# Fitting a minibinder to a dephospho-CoA kinase-like protein

Our starting design was a 94-residue minibinder that laid its first helix against a largely helical face of the target, a dephospho-CoA kinase-like protein from the Parcubacteria group.

Target sequence: MVAETCLTKPTLIMVIGSNGIGKSVFAKRIVRSVTNSVYIEKDLINQAFLWSSRDGELTDITRYLPPQELIGRNTPYYRNHILFQSYHCMLMMAKQSLLLDKHPVLDCTYLRELRWGYLETVLIPQLTGVKYALKIILLYASSPEIVRARIAQRGAQRDACLIDDEQWKRLLEEQSLIPTEIEKHDHIKLDNSDFASADANLAAALAYLRS

Starting binder: MSDDDLTPQFAAFQYLLLQQDGGQPEDSLYAVARLRRAGMSQDEAAAFLAENFPELADAMSGSSDSERARRIRRNFDAAWAKLDENGDELPEFR

Modelled complex:
């Protein structure tokens, strides 16, 4: 029988970190371990708002929306109508979950947003009047070479030709980044450089959530 | 939480996202229009952006030596200039 973690009050659980750090796998393990938790992933919400034509077939998408209205991530429609609405959708779903005594687990990068003061300015004020605990789990990498190898292994044939050297440098710098702004909030930092740490990191996160 | 309580803070966040993610000046119109519809003057909206997001404070001062900050301020001013007092786009820019 797998032990389940029970939390004593509605908890907003943020699993944050840069792309490729293993947030999605880690957040899903938390959701599977914490009773009454629900997984909320920003990338999935973005995909739900995005549309594209499929090759070779007439689809219901082309009947309802012209292809030029299906907007990719580098278009004005995406920037003005989808990008920020995904943040809003996450918050509204999280708020509803908390009001129903569930524990939403937010899977999103949030590193630049943390530096910007998004939590203080937008996220926390939107939850005014809700009884909850905010718990933040930051995944970072102290060994960027191990993280680079994971990214290359995961999508080496496709991703290698799409990412130039400057994008790789910025990605690696972001994955080692620990924003000092996190110190304003209740949090735990976990080094997720090595897959061998995954079980220990999960145990530490679950202990943190119970505290 | 009401839409009125969230609109100015979300508009400020939207403006910040647009400047960070390579948005064009014309993309700023919706976020700036929301600030104007909230009853802010141009100076009040600039102050609001700076107060809510320190990342924008240098740009909204209007006196930064940074080319990025000057571009961000120019984008804001250009979007503001395309709006009437009700936050609607002036006819000559439609």
């Amino acid at each position: 029988m797998v032990a389940e973690t029970c939390l004593t009050k509605p908890t907003l659980i943020m699993v944050i970190g840069s792309n490729g750090i293993g947030k999605s796998v880690f957040a899903k393990r938390i959701v599977r371990s914490v009773t009454n938790s629900v997984y909320i992933e920003k990338d999935l919400i973005n995909q739900a708002f995005l549309w594209s034509s499929r090759d070779g077939e007439l689809t219901d998408i082309t009947r309802y929306l012209p292809p030029q209205e299906l907007i990719g991530r580098n278009t004005p429609y995406y920037r003005n109508h989808i990008l920020f609405q995904s943040y809003h959708c996450m918050l509204m779903m999280a708020k509803q979950s908390l009001l129903l005594d569930k524990h939403p687990v937010l899977d999103c990068t949030y590193l630049r947003e943390l530096r910007w003061g998004y939590l203080e300015t937008v996220l926390i004020p939107q939850l005014t009047g809700v009884k909850y605990a905010l718990k933040i789990i930051l995944l970072y990498a102290s060994s960027p070479e191990i993280v680079r190898a994971r990214i290359a292994q995961r999508g080496a044939q496709r991703d290698a030709c799409l990412i130039d050297d400057e994008q790789w440098k910025r990605l690696l710098e972001e994955q080692s980044l620990i924003p000092t702004e996190i110190e304003k909030h209740d949090h735990i930092k976990l080094d997720n450089s090595d897959f061998a740490s995954a079980d220990a990191n999960l145990a530490a996160a679950l202990a943190y959530l119970r505290s | 939480m009401s839409d009125d309580d969230l609109t100015p803070q979300f508009a400020a966040f939207q403006y910040l996202l647009l400047q960070q993610d390579g948005g064009q000046p014309e993309d700023s119109l919706y976020a700036v229009a929301r600030l104007r519809r909230a009853g802010m003057s141009q100076d009040e909206a600039a102050a609001f952006l700076a107060e809510n997001f320190p990342e924008l404070a240098d740009a909204m001062s209007g006196s930064s030596d940074s080319e990025r900050a000057r571009r961000i301020r120019r984008n804001f001013d250009a979007a503001w200039a395309k709006l009437d007092e009700n936050g609607d786009e002036l006819p000559e820019f439609r």

Along that helix, binder F10, F13 and L17 met a patch that included target Y87, H88 and W116. Binder N52, F53 and E55 flanked target T121 and W116, while binder D21 and D27 formed salt bridges with target R112 and R79, respectively. Every structure and binding outcome here was computed, not measured.

## 1. L18I

We began in helix 1, where binder L18 grazed target R79 and N80. The L18I variant showed improved predicted binding and became the current lead.

I18 only brushed R79, but hydrogen bonds appeared from the backbones of binder D5 and D27 to target Q126 and N80, respectively. The branched side chain may have subtly reseated the binder.

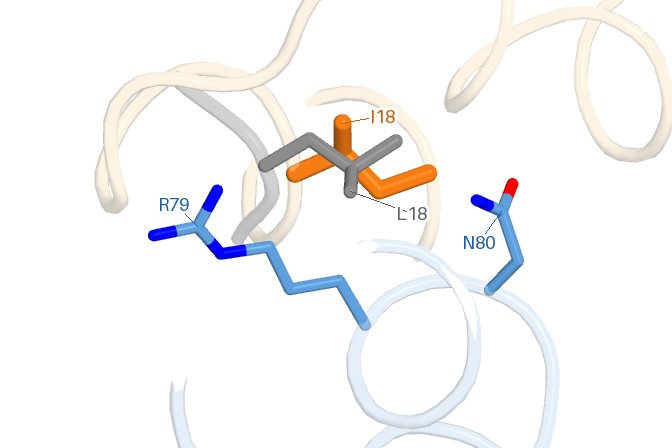
L18I beside target R79 and N80, with the old side chain gray, the new one orange and target residues blue. The close-ups each come from a single predicted structure, whose polar contacts are dashed; only those that persist from model to model count as bonds in the text.

## 2. F13A+L17A

Both positions lay in helix 1. F13 contacted target Y87, E113, W116, Y118 and V122, and L17 touched L83, Y87 and W116. Owing to F13A+L17A, the predicted complex weakened drastically.

No reliable pose emerged. Alanines probably left this hydrophobic patch unfilled, though we could not divide the blame between them.

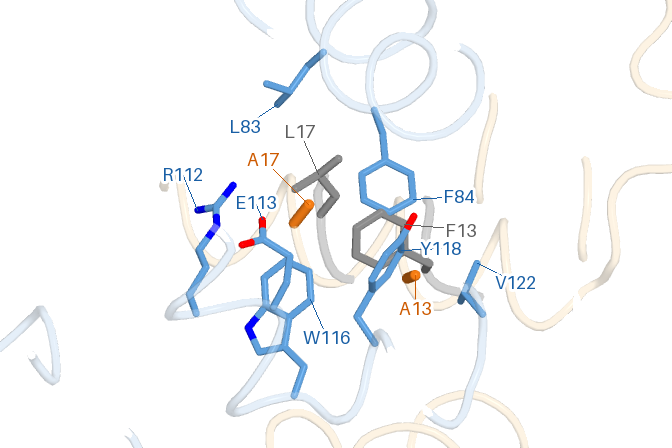
F13A+L17A among target L83, F84, W116 and Y118.

## 3. Q14R

Q14, in helix 1, rested on target F84 and hydrogen-bonded to the backbone of target N80. With Q14R, predicted affinity stayed put, so the lead stood.

Arginine, also long and able to donate hydrogen bonds, preserved both interactions. The backbone bonds from binder D5 and D27 disappeared without apparent cost.

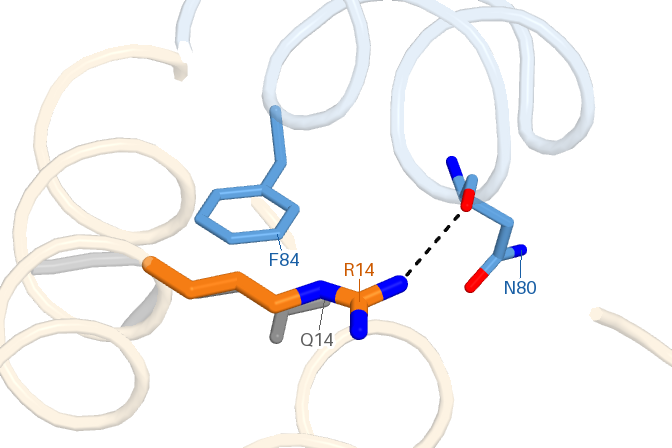
Q14R with target N80 and F84.

## 4. D5H

D5, in the opening loop, bonded to target Q126 through its backbone. D5H was expected to leave binding about as it was, and was not kept.

Histidine only skimmed Q126, while binder I18 settled against target R79. Again, the D5 bond looked dispensable.

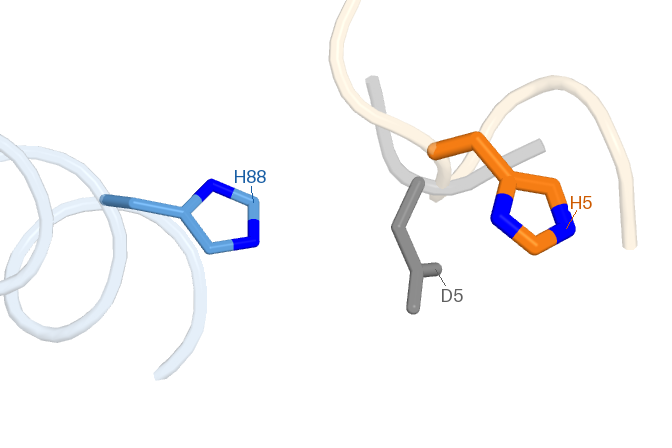
D5H near target H88.

## 5. F13Y+N52Q

F13 sat among the target's aromatic rings, while N52, in helix 3, leaned on target T121 and bonded to it through its own backbone. F13Y+N52Q was likely a major setback for predicted binding.

The complex could not be modeled confidently. Burying a hydroxyl at position 13 may have been costly, or the longer amide at 52 may have fitted poorly.

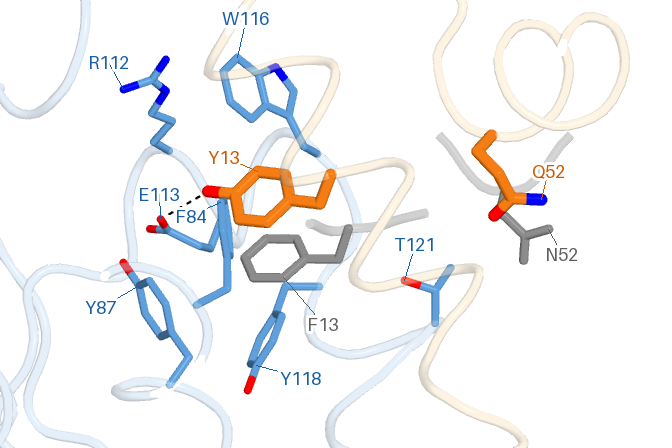
F13Y+N52Q with target Y87, W116, Y118 and T121.

## 6. L6F

L6, in the opening loop, touched target F84 and H88. According to the prediction, L6F made the binder no better or worse at holding the target, and we moved on without it.

The ring kept F84 but lost H88, so extra bulk apparently bought nothing.

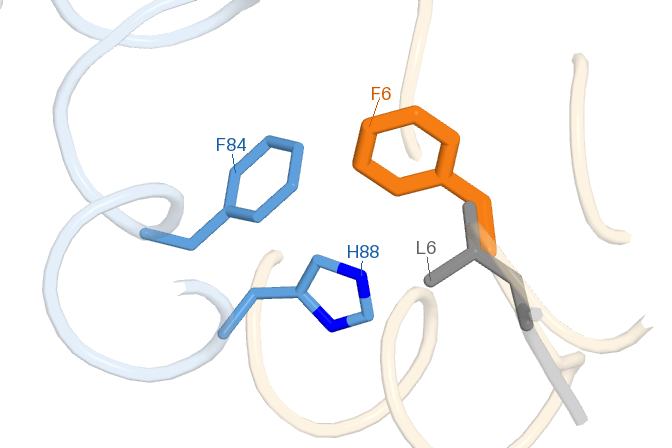
L6F beside target F84 and H88.

## 7. S28E

S28, in helix 2, made only glancing contact with target N80. The S28E variant showed reduced predicted binding.

Glutamate found no stable partner. Binder D27 gained packing against N80, but Q14 lost its bond there, F13 lost target E113, and L17 lost target L83. The larger, charged residue may have nudged helix 1 out of place.

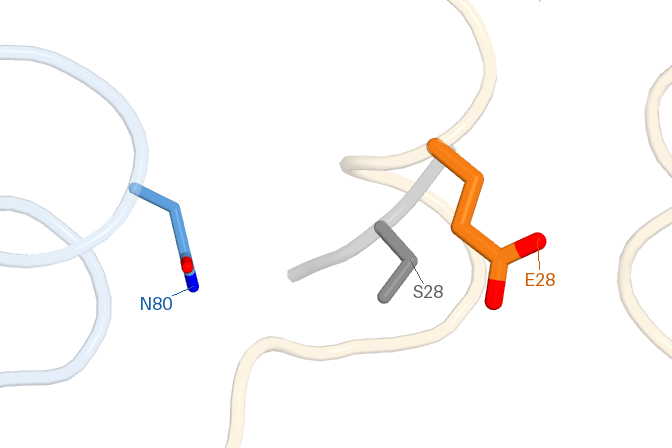
S28E next to target N80.

## 8. E55G

E55, in helix 4, lay against target W116. Owing to E55G, the modeled complex weakened.

Glycine made no lasting contact. Removing the side chain probably uncovered part of the tryptophan, and glycine can also loosen a helix.

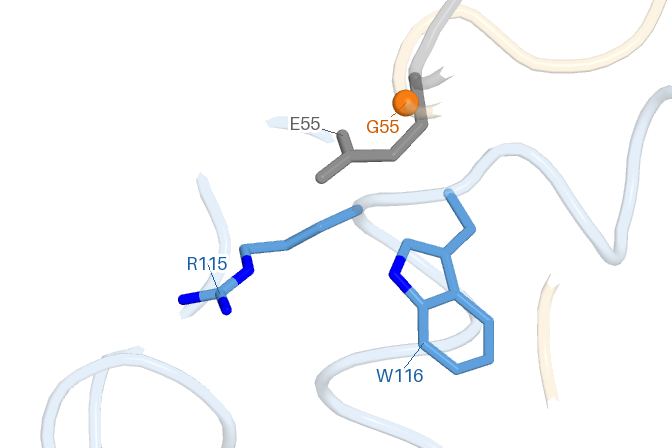
E55G near target R115 and W116.

## 9. R34Y+E55M

R34, in helix 2, touched target F84, and E55 covered target W116. With R34Y+E55M, predicted affinity barely moved, and the lead stayed.

Y34 lost steady contact, whereas M55 still met W116. Binder Q14, I18 and F93 added contacts around target R79 and P76. Taken with the glycine result, this suggested that position 55 needed reach more than charge, although the paired mutations could have offset each other.

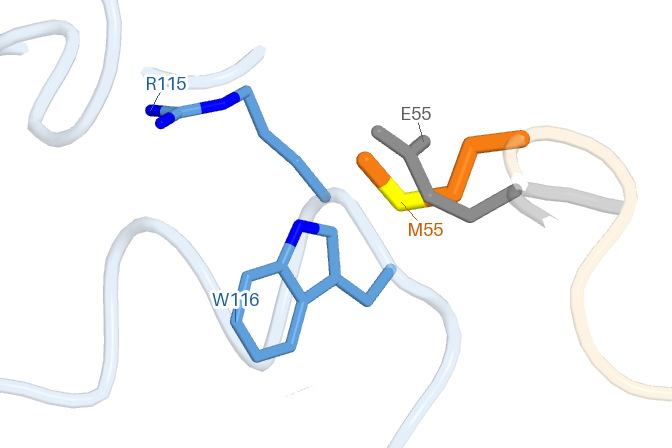
E55M near target R115 and W116.

## 10. Q20R

Q20, in helix 1, also rested on target W116. Q20R was expected to weaken binding.

Arginine maintained that packing, and binder T7 replaced D5 in bonding to target Q126. The contacts offered no clear explanation, but a positive charge near target R112 and R115 may have been repelled.

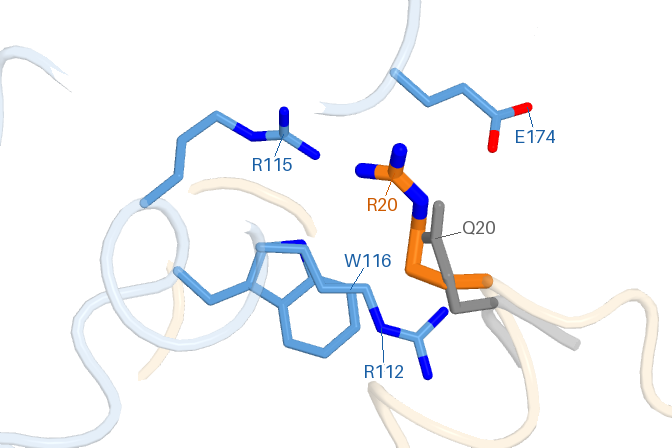
Q20R with target R112, R115, W116 and E174.

## 11. Q14R+Q20E

This candidate changed both the glutamine at target N80 and F84 and the one at target W116. Q14R+Q20E was likely an improvement in predicted binding, and it became the current lead, with L18I retained.

Both new residues kept the old contacts. Binder F13 gained target F84 and D21 gained target L83, while the D5 and D27 backbone bonds vanished. Since Q14R alone had been neutral, the benefit probably came from Q20E or the combination. An acid near the target's arginines would fit the opposite result for Q20R, although E20 formed no salt bridge with them.

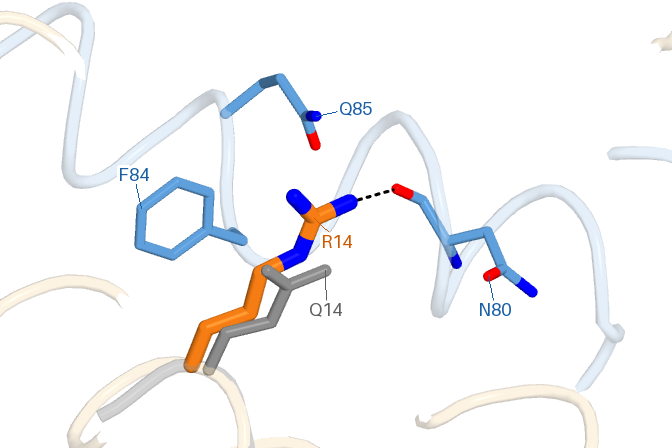
Q14R with target N80, F84 and Q85.

## 12. F53V

F53, in the loop after helix 3, lay across target W116 and T121. According to the prediction, F53V made the binder far worse at holding the target.

No trustworthy pose remained. Valine was presumably too short to span those residues, and the ring may also have supported the binder's own fold.

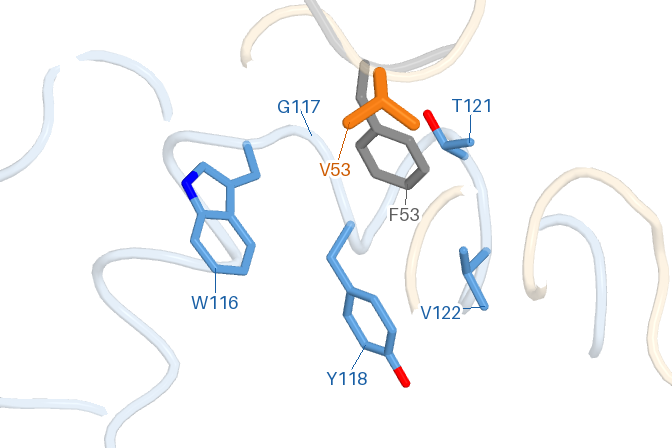
F53V laid onto the earlier design's pose, with target W116, Y118 and T121.

## 13. N52L+F93Q

N52 held target T121 by packing and a backbone hydrogen bond, while F93, in the final loop, brushed target H81. The N52L+F93Q variant showed sharply reduced predicted binding.

L52 still touched T121, but the bond was gone, and binder Q9 and F53 both lost hold of that threonine. Q93 had no steady partner. These losses pointed toward position 52, though neither mutation was tested alone.

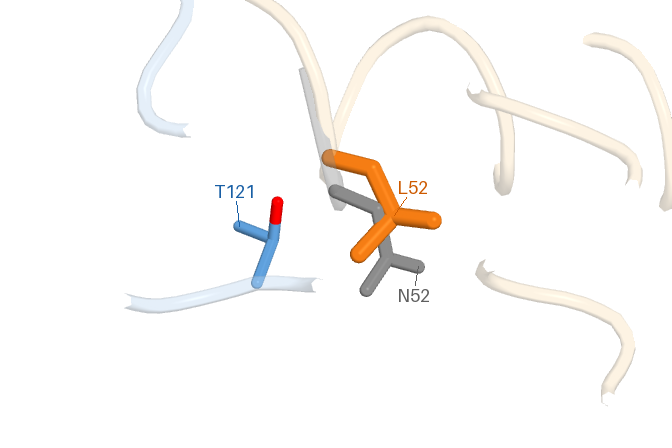
N52L beside target T121.

## 14. F10Q

F10, in helix 1, spread across target F84, H88, L91, V122 and Q126. Owing to F10Q, the predicted complex strengthened, and this candidate became the current lead.

Glutamine traded that packing for a hydrogen bond to Q126, and binder D21 gained a salt bridge with target R79. This partly polar spot may have suited an amide better than a bulky ring.

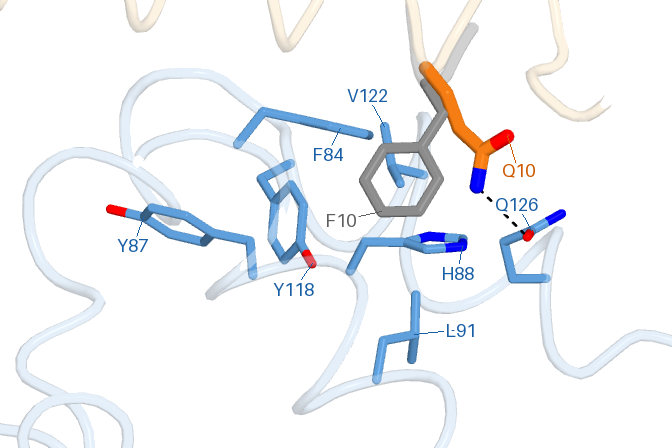
F10Q among target F84, H88, L91, V122 and Q126.

## 15. F13L

In the current lead, F13 nestled among target F84, Y87, E113, W116, Y118 and V122. With F13L, predicted affinity fell steeply.

The binder could no longer be placed with confidence. This mutation isolated position 13 and suggested that hydrophobicity alone was insufficient, with the pocket needing phenylalanine's size and flat shape.

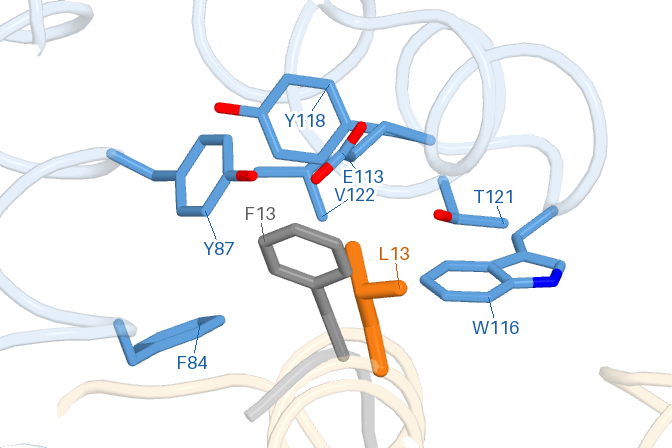
F13L among target F84, Y87, W116 and Y118.

## What this target wants

The best design was candidate 14, carrying F10Q+Q14R+L18I+Q20E. It had a confidently modeled interface and was predicted to bind far better than the start.

Final binder: MSDDDLTPQQAAFRYLLIQEDGGQPEDSLYAVARLRRAGMSQDEAAAFLAENFPELADAMSGSSDSERARRIRRNFDAAWAKLDENGDELPEFR

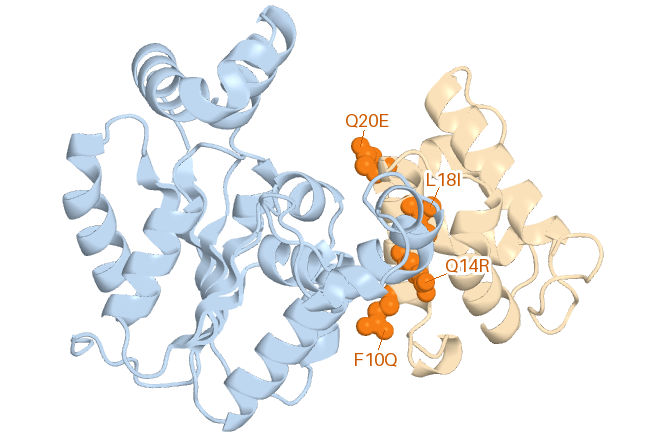
The final complex, with the target pale blue, the binder pale orange and side chains changed from the start as orange spheres.

The predictions favored a hydrophobic center built on binder F13, in the pocket around target Y87, W116 and Y118, and binder F53, across target W116 and T121. Smaller aliphatic replacements fared badly at both. Binder L17 and N52 also looked worth keeping, although they were only changed in pairs.

Around that center, the models preferred glutamine at binder position 10 to bond with target Q126, isoleucine at 18, and a long side chain at 55 to cover target W116. Glutamine or arginine served at 14, and glutamate at 20 was favored alongside R14. Binder D21 and D27 supplied acidic partners for target R79. The predictions argued against arginine at 20, glutamate at 28 and glycine at 55.